# A nanobody against a retrotransposon gag domain-containing protein

Target sequence, from the gag domain-containing protein of Austropuccinia psidii MF-1: MFTLFGDPNEVRKAEKELDNLTMKESGHVLLYIADFRSLMSRIGYWGERAYIHFYGRGLASRLLNQLASHPGSFDTFQDLMDVTLESDTTYHERQKQNGGNQEKKPPATG

Starting nanobody (VHH): EVQLVESGGGQVETGGSLRLSCQASGSDTNFNTRAWFRQRPGKEREFVATIIRADGRTTYGSSVKGRFTISRDNAKSTVYLQMNSLKPEDTAVYYCYALKYSEDSWGQGTQVTVSS

This is the structural model for those sequences.
Amino acid sequence: MFTLFGDPNEVRKAEKELDNLTMKESGHVLLYIADFRSLMSRIGYWGERAYIHFYGRGLASRLLNQLASHPGSFDTFQDLMDVTLESDTTYHERQKQNGGNQEKKPPATG
Amino acid sequence: EVQLVESGGGQVETGGSLRLSCQASGSDTNFNTRAWFRQRPGKEREFVATIIRADGRTTYGSSVKGRFTISRDNAKSTVYLQMNSLKPEDTAVYYCYALKYSEDSWGQGTQVTVSS
């Protein structure tokens, strides 16, 4: 049986919150990571495989698509976080920089 | 065991500027990612800015893009948030955050109040 930490109702509440945690499609994964890790701390007893599973379920579809093409599997939650953080950083950097994946013709010419 | 201390918060008028600092102390302050989050009154915590240790890439939340700049001084284990063109909507408690491997750390928060 699982060992409870503190108030059993608070652990069950954290488990329900984690099961429902999702990131916004246009959001930053770091916020999701921070929220997810807070819930991990409140639960305290799940193994790596459970965290990998539930973390993946709450990701934006653009990150899930990139993970589907990732060569290999994830042995630890840390590795999964690192890959998604890298992918998310690249996505947002390109969206905010001139000459990214947006229209290539600047308005100054038209 | 790692502690993050924010400073530089306070009250400023609309259109003004503030610079927040977050100094890390402890056994190993080489974080993979440093960031700022904020919590506006009655709202959920939201992402403000991040900087990646390895290459210095930065990203920003949409509501602060073009007005805020995150930067760092690795020798001092400090990150900064330069906040320009402040609006009343920027009133919040600002939290610094650091992520290293399987650990993360939060500062205690610093209040920023932008008066109209």

The site is mostly helical. One stretch of the target presents hydrophobic Leu30, Leu31, Ile33 and Ala34 beside Arg37. Another presents Met81 and Leu85 among polar residues, including acidic Asp82, Glu86 and Glu93. The nanobody meets this surface with its CDR loops and framework aromatics.

All structures and effects on binding are computed, and none has been tested experimentally. Numbering runs sequentially along each chain. Each design alters the baseline, the best binder so far; substituted residues are the binder's, and their contact partners are the target's.

## CDR2 and the acidic helix

Arg57 forms a salt bridge with Glu86, hydrogen-bonds to Thr90 and rests against Thr89 and Glu93, while Thr59 contacts Thr89 and His92. What does Arg57Lys + Thr59Pro do?

The design underperforms in silico. Both new residues contact only Thr89. Lysine keeps the charge but may lack the reach and hydrogen-bonding geometry of arginine, though proline could also contribute.

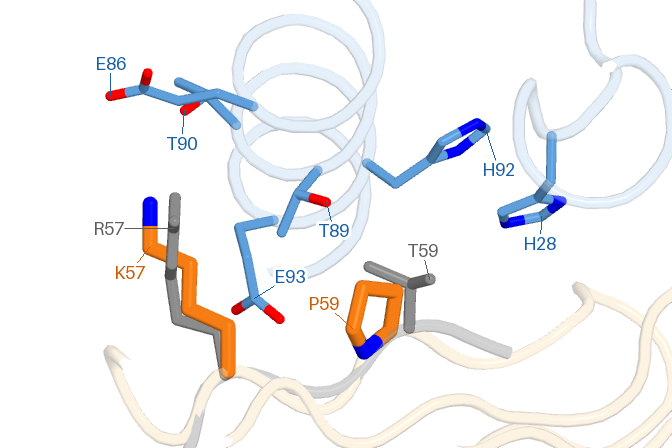
Arg57Lys + Thr59Pro near Glu86, Thr89 and His92, with old side chains gray, new ones orange and target residues blue. Each close-up shows one of several predicted models, with close polar atoms joined by dashes; some don't hold up in repeat predictions, and the text doesn't count them.

How does Arg57His + Thr59Gln fare at the same positions along this helix?

The modelled interaction gets weaker. His57 contacts only Glu93, and Gln59 hydrogen-bonds to the Thr89 backbone. Binder Phe47 and Tyr60 also lose target Leu30 and His28, respectively. The new bond apparently cannot offset the losses.

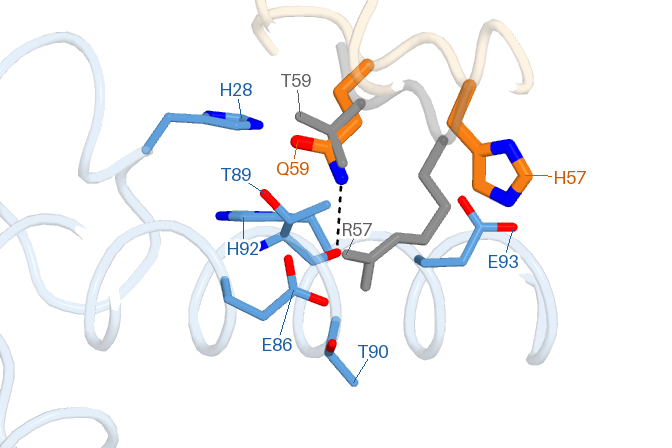
Arg57His + Thr59Gln with target His28, Glu86, Thr89 and Glu93.

## The CDR loops across the site

Thr33 in CDR1 lies against Leu30, while Lys100 in CDR3 has no consistent partner. What follows from Thr33Val + Lys100Ser?

The modelled interface improves, and this design becomes the baseline. Val33 still meets Leu30, and Ser100 grazes Gln78. Replacing a hydroxyl with a methyl plausibly suits the leucine, but neither substitution is tested alone.

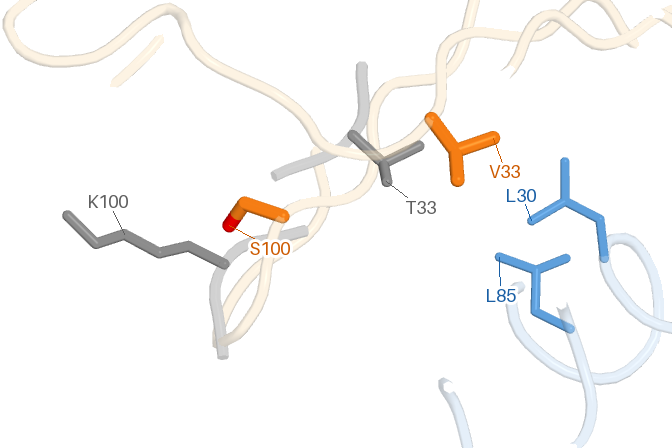
Thr33Val + Lys100Ser with target Leu30 and Leu85.

Arg57 pairs with Glu86, and its neighbour Thr58 makes a backbone hydrogen bond to Lys96. What about Arg57Pro + Thr58Lys?

It underperforms the baseline in silico. Pro57 stays against Thr89 and Glu93 without the salt bridge, and Lys58 only brushes Glu93 and Lys96. The lost polar bonds are a likely cause.

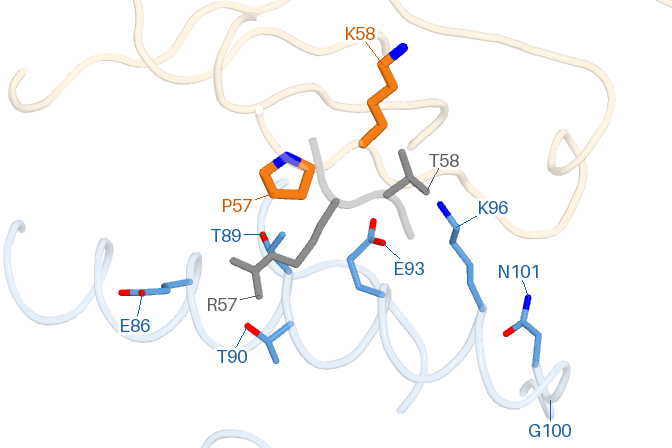
Arg57Pro + Thr58Lys with target Glu86, Thr89, Glu93 and Lys96.

Tyr101 in CDR3 leans on Gln78 and makes a backbone hydrogen bond to it. What does Tyr101His change?

The modelled interaction gets stronger, so His101 is carried forward. It hydrogen-bonds to Asp82, and binder Val33 gains contact with target Leu85. The smaller ring, with nitrogens able to donate hydrogen bonds, seems suited to this acidic neighbour.

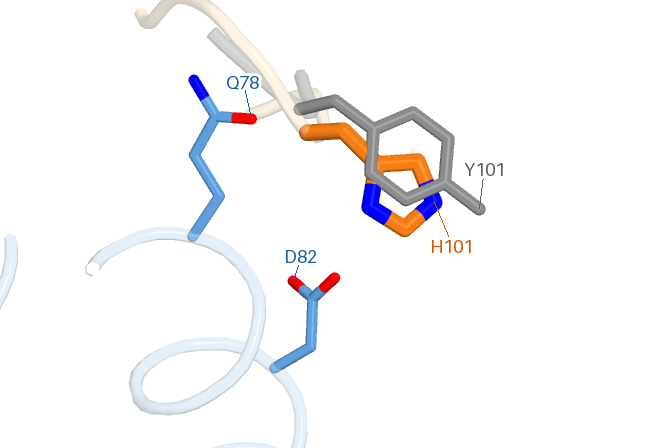
Tyr101His beside target Gln78 and Asp82.

Ile52 in CDR2 sits against Thr89. How does Ile52Thr compare?

The two perform about equally in silico, and the baseline stays. Thr52 scarcely reaches Thr89, while binder Thr58 gains a hydrogen bond to target Lys96, perhaps balancing the reduced packing.

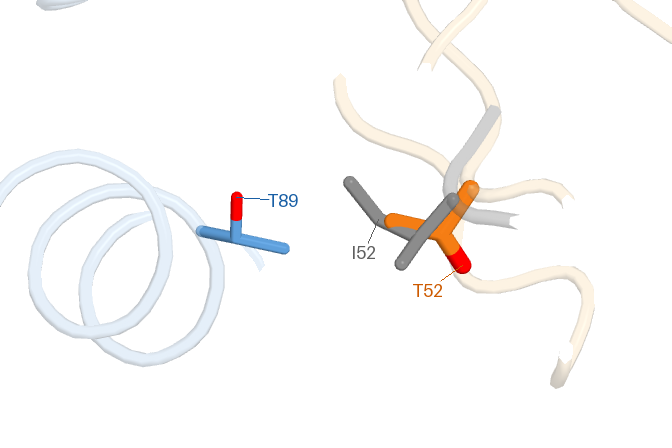
Ile52Thr beside target Thr89.

Asn32 in CDR1 grazes Asp82, and Glu103 in CDR3 grazes Arg37. What comes of Asn32Gln + Glu103Lys?

The modelled interaction is essentially unchanged, and neither substitution is kept. Gln32 hydrogen-bonds to Asp82, but binder His101 loses its own bond there, suggesting a simple trade. Lys103 remains marginal to Arg37.

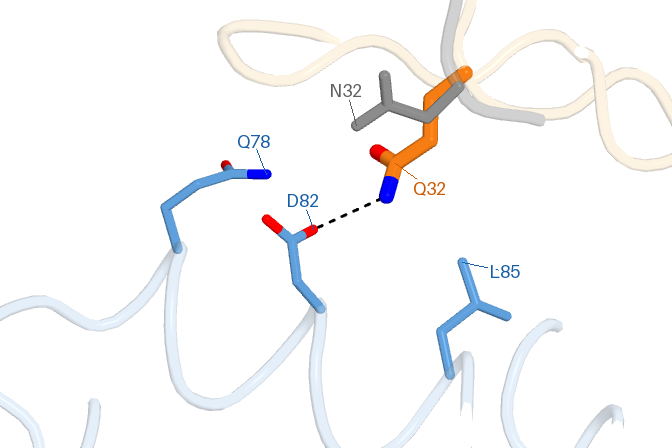
Asn32Gln with target Gln78, Asp82 and Leu85.

## CDR2, CDR3 and the hydrophobic patch

Leu99 in CDR3 nestles against Ile33, Arg37 and Met81, while Arg57 bonds to Glu86 and Thr90. What happens with Arg57Gly + Leu99Glu?

The modelled interface deteriorates sharply. The nanobody sits differently, with Gly57 brushing Arg37 and Glu99 against Leu31. Removing the salt bridge and putting a charge into a greasy patch could each unseat it.

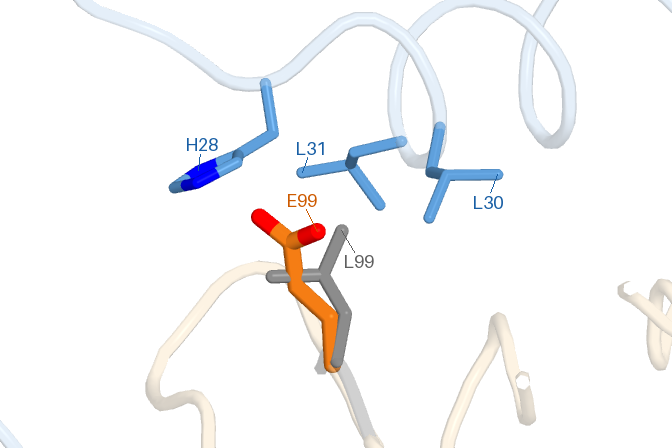
Leu99Glu near target His28, Leu30 and Leu31, with the baseline binder laid onto this design's pose.

Tyr97 in CDR3 covers Leu30 and Ala34, and Ile52 meets Thr89. Where does Ile52Thr + Tyr97Arg land?

It greatly underperforms in silico, and no reliable binding arrangement emerges. Since Ile52Thr alone is about neutral, the likely cause is arginine replacing an aromatic ring on a nonpolar surface.

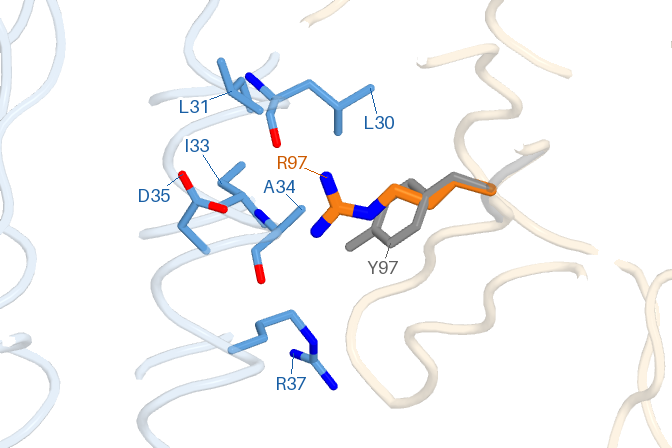
Tyr97Arg laid onto the baseline pose, near target Leu30, Ala34 and Arg37.

Arg57 pairs with Glu86, and His101 bonds to Asp82. What is the effect of Arg57Tyr + His101Lys?

The modelled interaction gets much weaker. In a different orientation, Tyr57 contacts Arg37, Gln78 and Met81, while Lys101 meets Leu31 and forms a salt bridge with Asp35. These contacts appear to be poor replacements for those on the acidic helix.

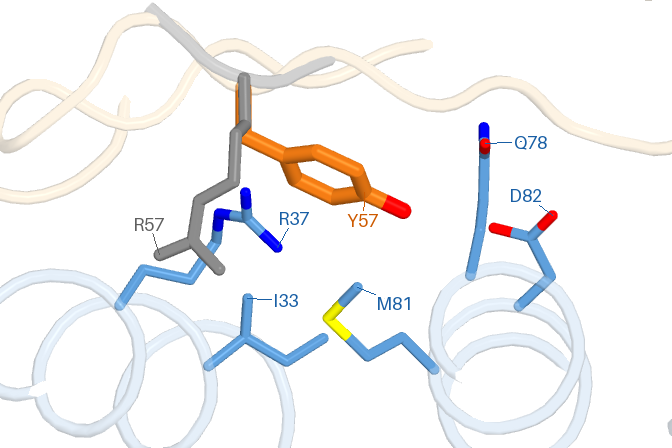
Arg57Tyr near target Arg37, Gln78 and Met81, with the baseline binder laid onto this design's pose.

## The surfaces around target Arg37 and Thr89

Ser102 makes a backbone hydrogen bond to Arg37, which Glu103 only skims. Does Ser102His + Glu103Val make a difference?

It roughly ties the baseline in silico and is not adopted. His102 keeps the bond, which probably depends little on the side chain, and Val103 stays peripheral. Binder Val33, Lys65 and Leu99 lose target Leu85, Lys96 and Ile33, respectively, at no evident cost.

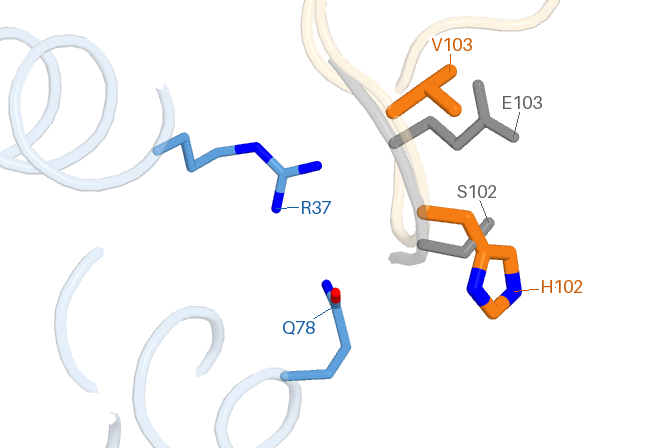
Ser102His + Glu103Val with target Arg37 and Gln78.

With Arg57 paired to Glu86 and Leu99 against Ile33, Arg37 and Met81, what does Arg57Glu + Leu99Pro bring?

The design underperforms by a wide margin in silico and cannot be placed confidently. Glu57 would face acidic Glu86 and Glu93, while Pro99 may distort CDR3 and give up packing. Either could be responsible.

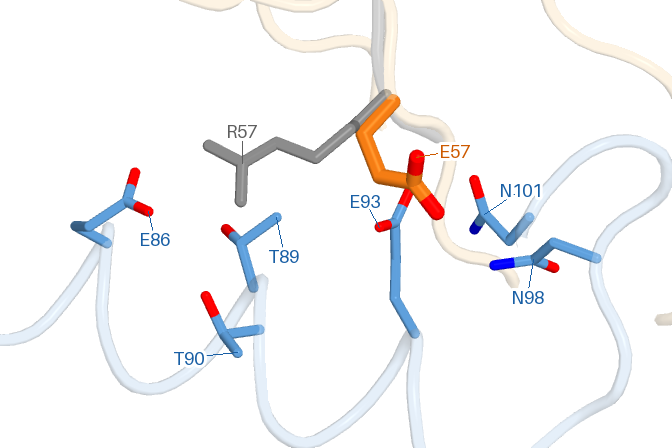
Arg57Glu laid onto the baseline pose, near target Glu86, Thr90 and Glu93.

Asp104 lies against Arg37 and forms a salt bridge with it, as Arg57 does with Glu86. How does Arg57Gly + Asp104Asn perform?

The modelled interface deteriorates severely. The binder shifts, leaving Gly57 grazing Arg37 and Asn104 grazing the target's Glu103 and Lys104. The charge pairs probably help set the orientation, though their shares cannot be separated.

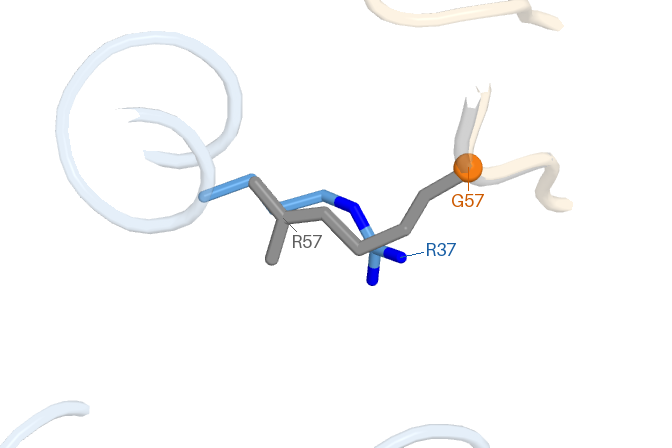
Arg57Gly near target Arg37, with the baseline binder laid onto this design's pose.

Thr59 contacts His92, and Tyr97 rests on Leu30 and Ala34. What results from Thr59Asp + Tyr97Arg?

In silico it underperforms heavily, with no dependable pose. This echoes the earlier Tyr97Arg design and suggests the ring matters, although Asp59 also adds negative charge near an acidic helix.

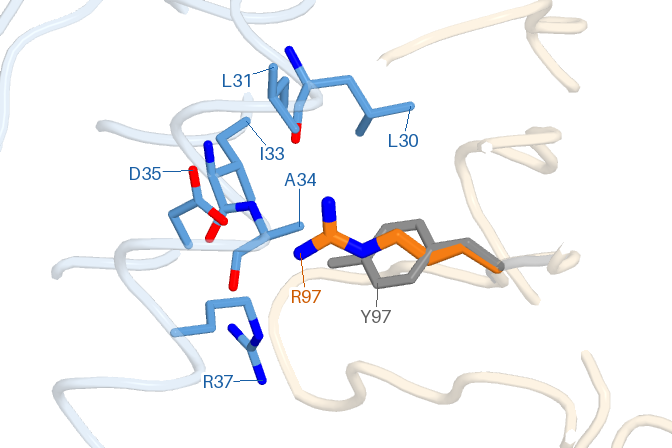
Tyr97Arg laid onto the baseline pose, beside target Leu30, Leu31 and Ala34.

What if that threonine beside target His92 changes alone, as Thr59Ile?

The modelled interaction holds about level, and Thr59 stays. Ile59 reaches Thr89, His92 and Glu93, but binder Val33, Phe47 and Tyr60 lose target Leu85, Leu30 and His28, respectively. Local gains seem to cancel against losses elsewhere.

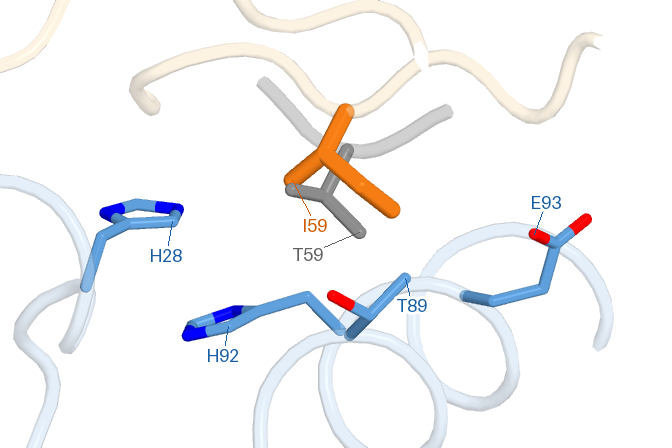
Thr59Ile with target His28, Thr89, His92 and Glu93.

Leu99 touches Ile33, Arg37 and Met81. What does Leu99Glu do by itself?

The modelled interaction gets far weaker, and the binder finds no convincing placement. Despite the nearby positive charge of Arg37, this spot appears to need hydrophobic packing, probably because burying a carboxylate strips away its water.

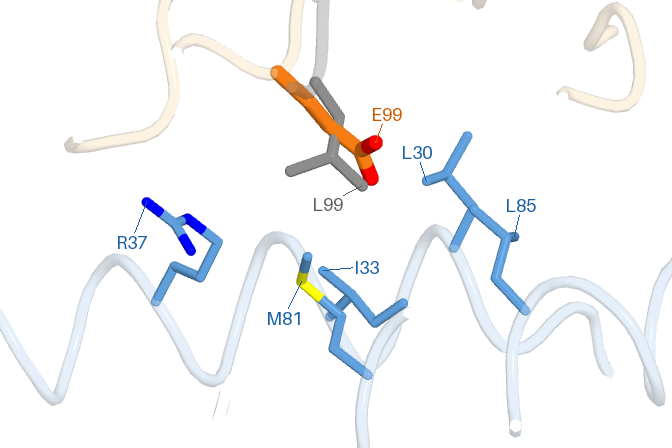
Leu99Glu laid onto the baseline pose, among target Ile33, Arg37 and Met81.

Ile52 contacts Thr89, and Asp104 pairs with Arg37. How about Ile52Pro + Asp104Ala?

The modelled interface deteriorates greatly. Pro52 has no lasting contact, and Ala104 touches Arg37 without a salt bridge. Binder Leu99 loses target Ile33, and binder Ser102 loses its bond to Arg37. Asp104 may hold that arginine in place, but proline could also disturb CDR2.

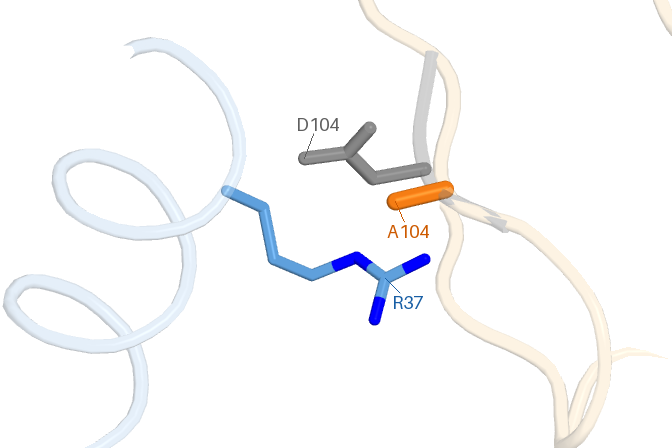
Asp104Ala beside target Arg37.

## The whole interface

The best design carries Thr33Val + Lys100Ser + Tyr101His. It outperforms the starting nanobody in silico, and its interface is predicted with confidence.

Its sequence: EVQLVESGGGQVETGGSLRLSCQASGSDTNFNVRAWFRQRPGKEREFVATIIRADGRTTYGSSVKGRFTISRDNAKSTVYLQMNSLKPEDTAVYYCYALSHSEDSWGQGTQVTVSS

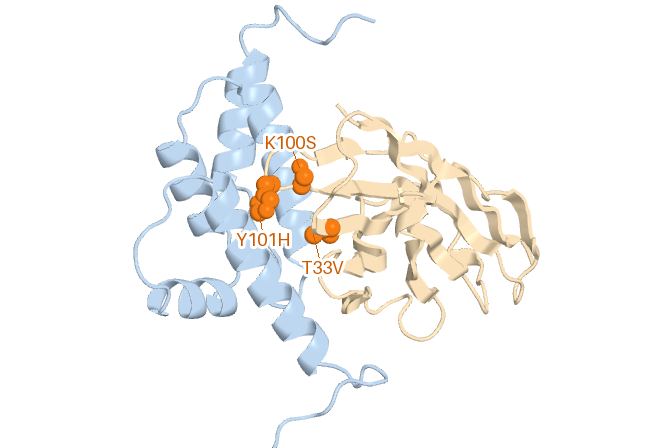
The final complex, with the target pale blue, the binder pale orange and side chains that differ from the start as orange spheres.

What does this target want from a binder?

The predictions favor nonpolar or aromatic side chains over its hydrophobic patch: binder Tyr97 on Leu30 and Ala34, Leu99 on Ile33 and Met81, and Val33 on Leu30 and Leu85. Framework Phe37, Phe47 and Trp106 add contacts but are never varied.

Around that patch, they favor matched polar partners: binder Arg57 for Glu86 and Thr90, Asp104 for Arg37, and His101 for Asp82. Single substitutions support Leu99 and His101, whereas the evidence for the others comes from pairs.

Binder positions 32, 52, 59, 102 and 103 tolerate some substitutions without predicted gain. The models argue against charges at 97 or 99, replacing Arg57 even with lysine, and neutralizing Asp104. Every design that adds a proline also underperforms in silico, though always alongside another substitution.